The site on this putative toxin-antitoxin system toxin component from Lactobacillaceae posed a mixed chemical problem. Aromatic and aliphatic side chains lay among acids and bases, so an antibody Fv had to cover greasy surface while leaving the neighboring charges either paired or in water.

Target: MNNYIYKPAFESKFKKHYKKMLKGGRYKKEDFDKVYKLLLTDQPLDPKYNDHPLVNRKPERDLHIKPDWILIYKYDIDYVRFIDTGTHSDLFD

Starting Fv: VH: QVQLVQSGAEVKKPGSSVKVSCKASGGLDFFSIIHWVRQAPGQGLEYLGYIVVFHGDANYNEKFKGRVTITADKSTSTAYMELSSLRSEDTAVYYCARDGNDSEDGPEQYWGQGTMVTVSS VL: DVVMTQSPLSLPVTLGQPASISCRSSQSLYRKRGYYGLYWFQQRPGQSPRRLIYKVSIKDSGVPDRFSGSGSGTDFTLKISRVEAEDVGVYYCMQSLRSNSTFGQGTKLEIK

Backbone model:
């Protein structure tokens, strides 16, 4: 993995909610892993990921791993910081 | 409260390999990042690489041209660094280091005690 | 790779006097998203390194107020306002702009 530009940092709520998302078997680790590697290598994101800033939570960003599997993250110098994950309802309702 | 305890000193011949262990006394959780740094006698610090335990993926300093391998075993809470094709220039104290827990803590917050590796004919 | 150059390499200081250590990078440490990946470590005689400062100027918990970091672009400085006996050791800057981290050569601080 010689192309990594960033190191990952994982916040406690991301860790908890990630495990919850995988527990049901509906969502796959492999789909997160694709996004993880794209972010850490600073690669262009396919429009399907709908990557965009969160207006009221700067500098945090919203990315859709799947249509209803959301990743909240930010860039932090040496790190990509994985802040939270869940469904739209989990995160915004 | 986090302690990183490394394996004992080693004496090796040129051309052989060495594997240094680093045990996290508070556990090596799924998301931990472990760094390896070395220091030749009377010299400065030199970065070797790191591993993200979550993926088992490692990133290496290109200077070592694939001679270094970094691994982790979650079940024993232990990370490893193996250096092959040893030369006398590889004589050094080898340190492991761990990132802090919180996103604001940054890299290499916690360090092991060091492991002396001596390569001599 | 980014080369980190420290000066001076040897720094004898009288107790209670200030000390200043310079670190220069071979390329800018400014990321496209703003901050610098610049860190300072202290290694006391016979001990493992200890991180003092991260993100150029933010002191780690338990680091005395007499330590401060500053700088931008390619030029960075660690200052000790009044050197104490416990400050003896070697000080390293480190960049972590990309995953390929590099250290400066070290500055040995001694009491004269």
């Amino acid at each position: 993995m010689n192309n990594y530009i960033y190191k990952p940092a994982f916040e406690s709520k991301f860790k908890k909610h990630y495990k919850k998302m995988l527990k049901g078997g509906r969502y796959k680790k492999e789909d997160f892993d694709k996004v993880y590697k794209l972010l850490l290598t600073d690669q262009p994101l396919d429009p399907k990921y709908n990557d965009h800033p969160l207006v009221n939570r700067k500098p945090e960003r919203d990315l859709h791993i799947k249509p209803d599997w959301i990743l909240i993250y930010k860039y932090d110098i040496d790190y990509v910081r994985f802040i939270d994950t869940g469904t739209h309802s989990d995160l915004f309702d | 409260q986090v302690q990183l305890v490394q394996s004992g000193a080693e004496v090796k011949k040129p051309g052989s390999s060495v594997k240094v262990s680093c045990k996290a006394s508070g556990g090596l959780d799924f998301f931990s990042i472990i760094h390896w740094v070395r220091q030749a006698p009377g010299q400065g610090l030199e970065y070797l690489g790191y591993i993200v335990v979550f993926h088992g993926d490692a990133n290496y300093n290109e200077k070592f041209k694939g001679r270094v391998t970094i691994t982790a075993d979650k079940s024993t809470s232990t990370a490893y660094m193996e250096l092959s094709s040893l030369r006398s220039e590889d004589t050094a104290v080898y340190y492991c280091a761990r990132d802090g827990n919180d996103s604001e803590d940054g890299p290499e917050q916690y360090w092991g005690q060091g492991t002396m590796v001596t390569v001599s004919s | 790779d980014v080369v980190m150059t420290q000066s001076p390499l040897s720094l004898p200081v009288t107790l209670g006097q200030p000390a200043s250590i310079s670190c220069r990078s071979s390329q800018s440490l400014y990321r496209k998203r703003g901050y610098y990946g610049l860190y300072w470590f202290q290694q006391r005689p016979g001990q493992s390194p200890r991180r003092l400062i991260y993100k150029v100027s933010i002191k780690d918990s338990g680091v005395p107020d007499r330590f401060s970091g500053s700088g931008s672009g390619t030029d960075f400085t660690l200052k000790i306002s009044r050197v104490e006996a416990e400050d003896v050791g070697v000080y390293y800057c480190m960049q972590s702009l990309r995953s390929n981290s590099t250290f400066g050569q070290g500055t040995k601080l001694e009491i004269k």

All structures and binding effects here were computed rather than measured, and may be mistaken. H: and L: mark the binder's heavy and light chains, unprefixed residues belong to the target, and numbering is sequential along each chain. Each mutant was built on and compared with the incumbent, the best design up to that point.

## Mutant 1

E to Q at position H:104 was paired with R to V at position L:98. In CDR-H3, H:E104 had sat near the like charge of D76, while L:R98 in CDR-L3 had grazed I5 and K7. Predicted binding hardly moved, and the starting design stayed. Neither new residue held a contact, and H:P107 came off Y79, which may have offset any relief of repulsion.

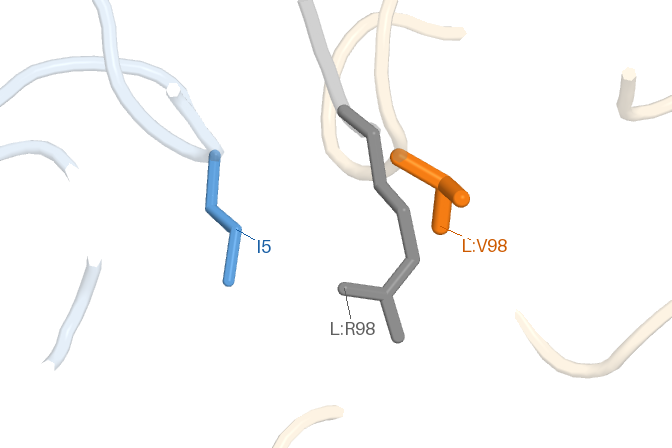
R to V at position L:98 beside I5, with the old side chain gray, the new one orange and the target blue. The close-ups each come from a single predicted structure, whose polar contacts are dashed; the discussion ignores those that don't recur across predictions.

## Mutant 2

G to K at position L:37 put a long, charged side chain into CDR-L1, where glycine had just brushed I77. It was predicted to impair binding severely and was dropped. No reliable pose emerged, so the cause could only be inferred: lysine probably did not fit so close to the target.

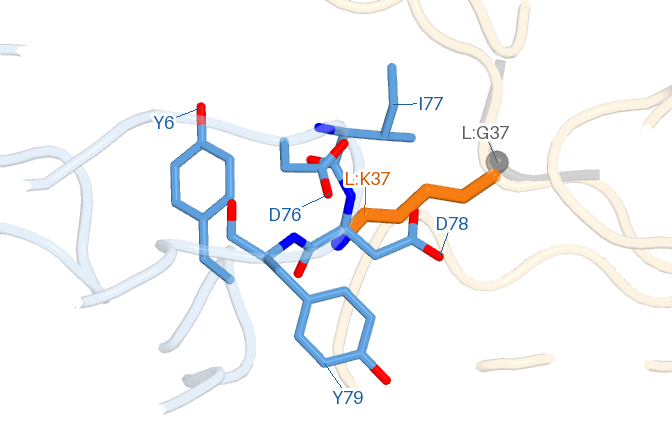
G to K at position L:37, laid onto the incumbent's pose beside Y6, D76, I77, D78 and Y79.

## Mutant 3

R to Q at position L:98 replaced the arginine that skimmed I5 and K7. The prediction was impaired binding, so the incumbent stood. Glutamine only grazed I5. Elsewhere, L:Y54 gained hydrogen bonds to D76 and R81, L:K55 settled against D76, and H:P107 left Y79. These mixed shifts did not clearly explain the loss.

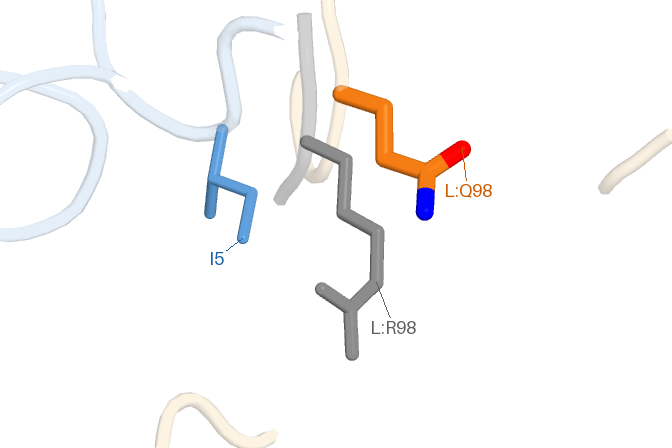
R to Q at position L:98, with I5.

## Mutant 4

In CDR-L1, R to I at position L:33 replaced a residue that hydrogen-bonded to Y6 and lay against Y75. Binding was predicted to be about the same, and the mutation was not kept. Isoleucine lost the hydrogen bond but still covered Y75, suggesting that nonpolar contact was enough here.

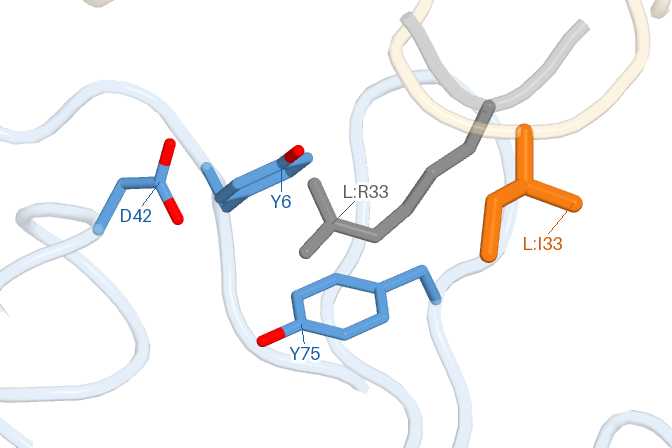
R to I at position L:33, with Y6, D42 and Y75.

## Mutant 5

D to T at position H:99 removed a CDR-H3 carboxylate that hydrogen-bonded to Y79. This was predicted to impair binding, and aspartate stayed. Threonine scarcely reached Y79; its short, neutral side chain was probably a poorer partner for the tyrosine hydroxyl.

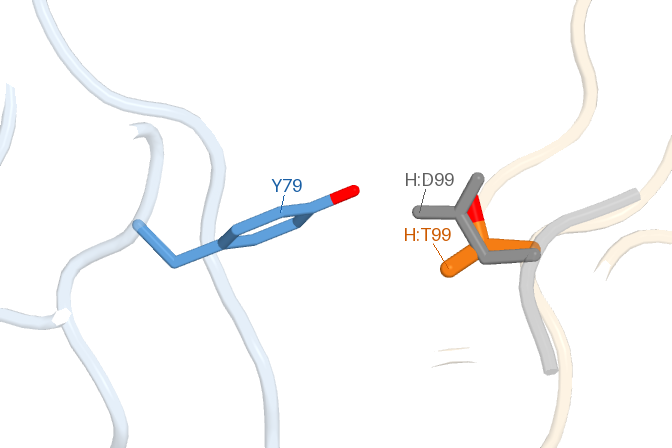
D to T at position H:99, with Y79.

## Mutant 6

D to Y at position H:29 came with G to M at position L:37. H:D29 in CDR-H1 had formed a salt bridge with K15, and L:G37 had lightly touched I77. Together they were predicted to impair binding greatly and were discarded. There was no trustworthy pose to inspect. Methionine may have crowded the interface, as suspected for lysine, but removing the salt bridge could also have contributed.

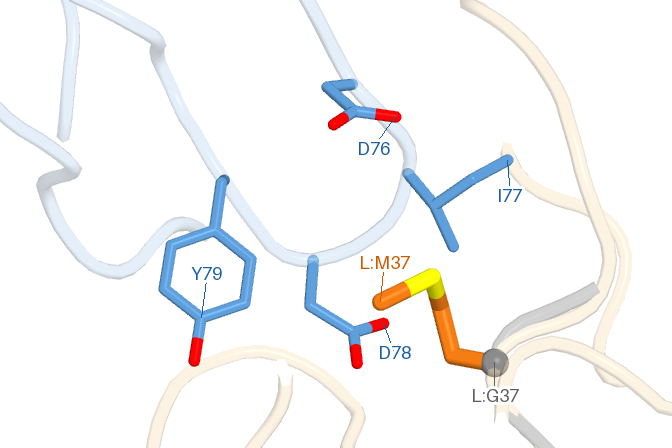
G to M at position L:37, laid onto the incumbent's pose beside D76, I77, D78 and Y79.

## Mutant 7

Y to N at position H:50 exchanged a CDR-H2 ring resting on K7 for a small amide. Modelled binding was impaired, so tyrosine remained. Asparagine made no lasting contact, and likely lacked the reach and flat surface to cover the lysine's hydrocarbon stem.

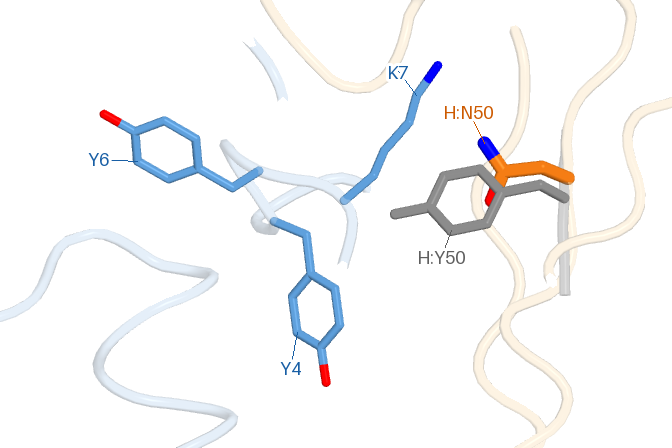
Y to N at position H:50, with Y4, Y6 and K7.

## Mutant 8

This mutant combined P to Y at position H:107 with Y to I at position L:36. The proline had leaned on Y79, and L:Y36 had skimmed I77. Predicted binding stayed level, and neither was adopted. H:Y107 hydrogen-bonded to D76 and R81 and lay against R81, L:I36 still skimmed I77, and L:S96 closed onto D78. The new bonds may only have repaid the cost of stripping water from charged groups.

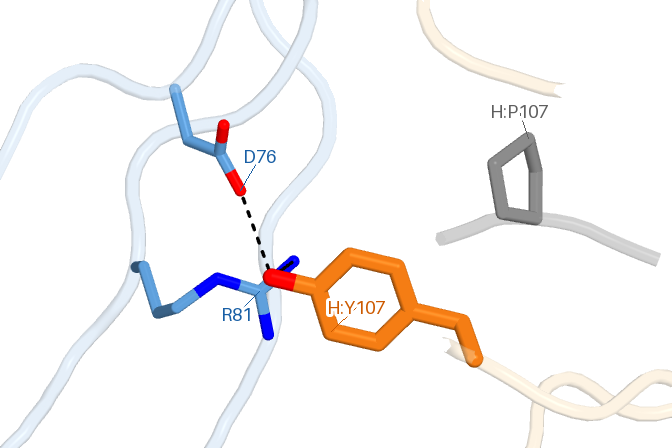
P to Y at position H:107 near D76 and R81, with the old binder laid onto the new pose.

## Mutant 9

S to L at position L:99 replaced a CDR-L3 serine hydrogen-bonded to the backbone of Y4. Leucine was predicted to impair binding and was rejected. It found no stable contact, so the likely cost was a hydrogen bond lost with nothing in return.

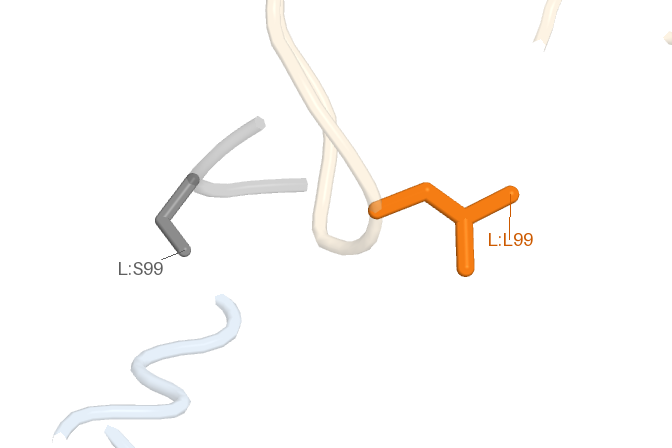
S to L at position L:99, with the old binder laid onto the new pose and no target residue near enough to draw.

## Mutant 10

Y to G at position L:35 removed a CDR-L1 ring that lay against I77. The mutation was predicted to improve binding, and this design became the incumbent. Glycine barely reached I77, but L:R31 gained a hydrogen bond to the I5 backbone and contact with D78, while H:N101 hydrogen-bonded to K15. A less bulky, more flexible loop may have let other residues seat better.

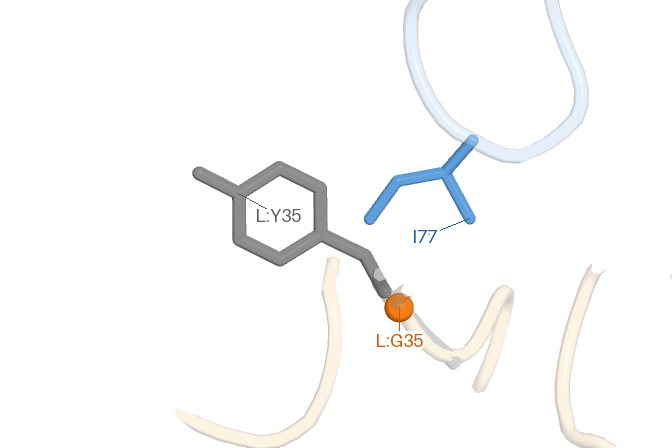
Y to G at position L:35, with I77.

## Mutant 11

H to K at position H:55 accompanied R to H at position L:33. In the incumbent, H:H55 rested on D33 and Y36, while L:R33 hydrogen-bonded to Y6, paired with D42 and covered Y75. Little change in binding was predicted, and the incumbent held.

H:K55 kept Y36 and formed a salt bridge with D33, but approached the positive K29. L:H33 retained only Y75, and H:N101 lost its bond to K15. Gains and losses plausibly cancelled.

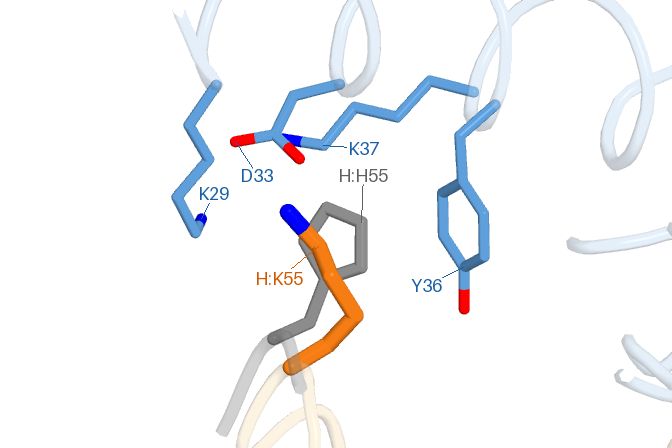
H to K at position H:55, with K29, D33, Y36 and K37.

## Mutant 12

D to G at position H:57 was made alongside Y to N at position L:39. H:D57 had grazed Y4, and L:Y39 had both lain against and hydrogen-bonded to D78. The pair left predicted binding essentially unchanged and was set aside. Neither replacement held a contact, and packing also lapsed between H:F31 and Y18, H:H55 and D33, and H:P107 and Y79. The contacts did not explain why this was tolerated.

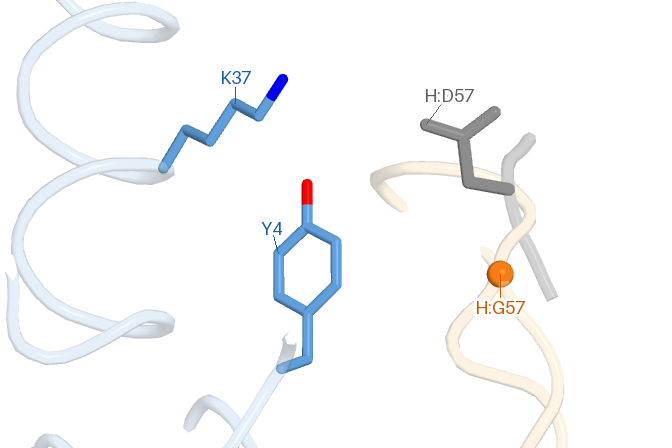
D to G at position H:57, with Y4 and K37.

## Mutant 13

R to Q at position L:98 recurred, now in the design carrying L:G35, where the arginine brushed Y4 and I5. This time predicted binding was about unchanged, and arginine stayed. Glutamine had no persistent contact. The contrast with mutant 3 suggested that this peripheral position's effect depended on the surrounding loops.

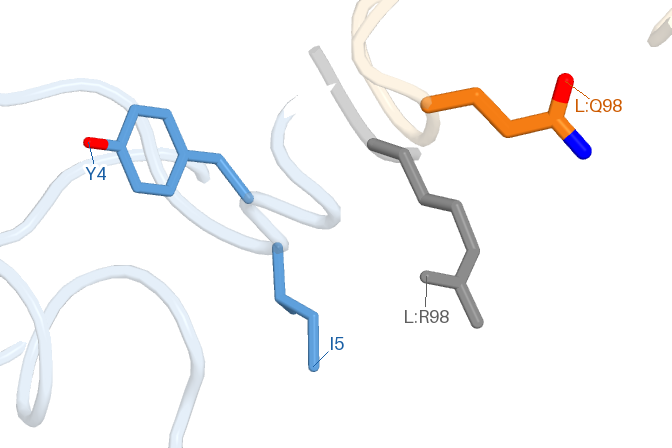
R to Q at position L:98, with Y4 and I5.

## Mutant 14

CDR-H3 received D to E at position H:99 and S to E at position H:103. By now H:D99 only grazed Y79, and H:S103 lightly touched E11 and R81. Improved binding was predicted, and both mutations were carried forward.

H:E99 hydrogen-bonded to Y79, whereas H:E103 had no steady partner. L:S96 regained a hydrogen bond to K7, and H:P107 left Y79. A longer acid reaching Y79 would fit the earlier threonine result, although neither mutation was tested alone and the credit could not be divided.

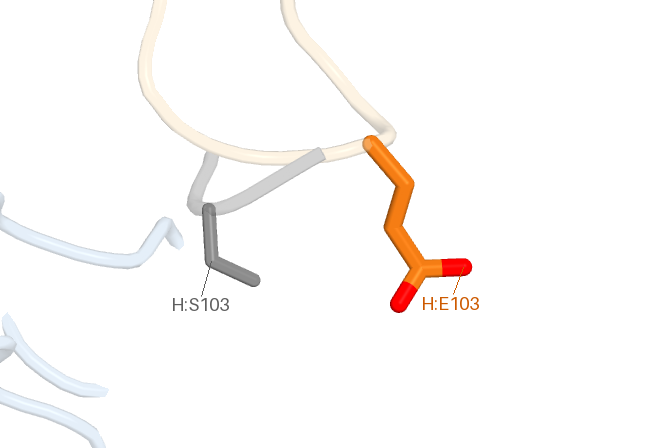
S to E at position H:103, with the old binder laid onto the new pose and no target residue near enough to draw.

## Mutant 15

G to P at position L:37 replaced a glycine in faint contact with I77 and D78. Proline was predicted to improve binding and was kept. It nestled against both residues, and H:D57 gained a hydrogen bond to Y36, though H:F54 came off F32 and L:R31 off D78. Its compact ring probably filled a space too shallow for lysine or methionine and may have stiffened the loop. Those longer residues, however, had been tried only with L:Y35 present.

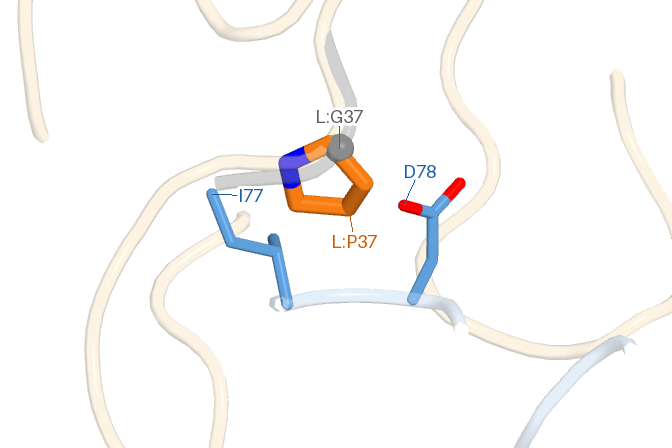
G to P at position L:37, with I77 and D78.

## The final design and the site's preferences

Mutant 15 was the best design overall: VH: QVQLVQSGAEVKKPGSSVKVSCKASGGLDFFSIIHWVRQAPGQGLEYLGYIVVFHGDANYNEKFKGRVTITADKSTSTAYMELSSLRSEDTAVYYCAREGNDEEDGPEQYWGQGTMVTVSS VL: DVVMTQSPLSLPVTLGQPASISCRSSQSLYRKRGGYPLYWFQQRPGQSPRRLIYKVSIKDSGVPDRFSGSGSGTDFTLKISRVEAEDVGVYYCMQSLRSNSTFGQGTKLEIK

It carried Y to G at position L:35, G to P at position L:37, D to E at position H:99 and S to E at position H:103. Together these were predicted to improve binding greatly over the start, with moderate confidence in the modelled interface. In this structure H:E103 formed a salt bridge with K74, although both it and H:E104 lay near the like charge of E11.

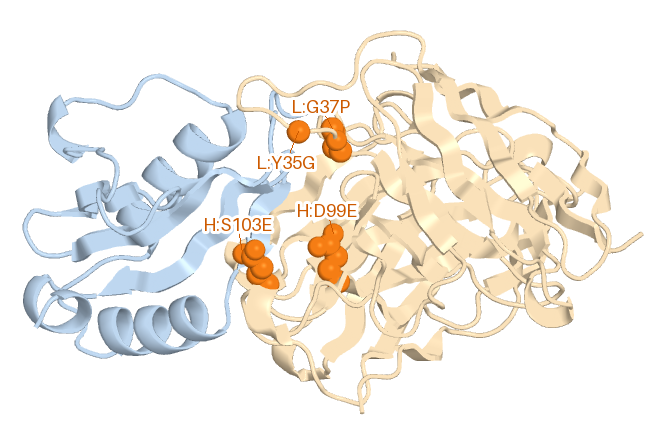
The final complex, with the target pale blue, the binder pale orange and the mutated side chains as orange spheres.

The predictions favored an aromatic ring at H:50 over K7, an acid at H:99 able to reach Y79, and a small hydrogen-bonding residue at L:99 for the Y4 backbone. Near I77 and D78 they favored a compact CDR-L1, with glycine at L:35 and proline at L:37.

The modelled interface also rested on H:F31 against F10, F14, K15 and Y18, on hydrogen bonds from L:R31 and L:S96, and on salt bridges from H:D29 to K15, L:K32 to D42 and L:K55 to D76, none tested in isolation. The predictions argued against long side chains at L:37 and against giving up the contacts at H:50, H:99 or L:99, while extra polar contacts did not by themselves ensure a gain.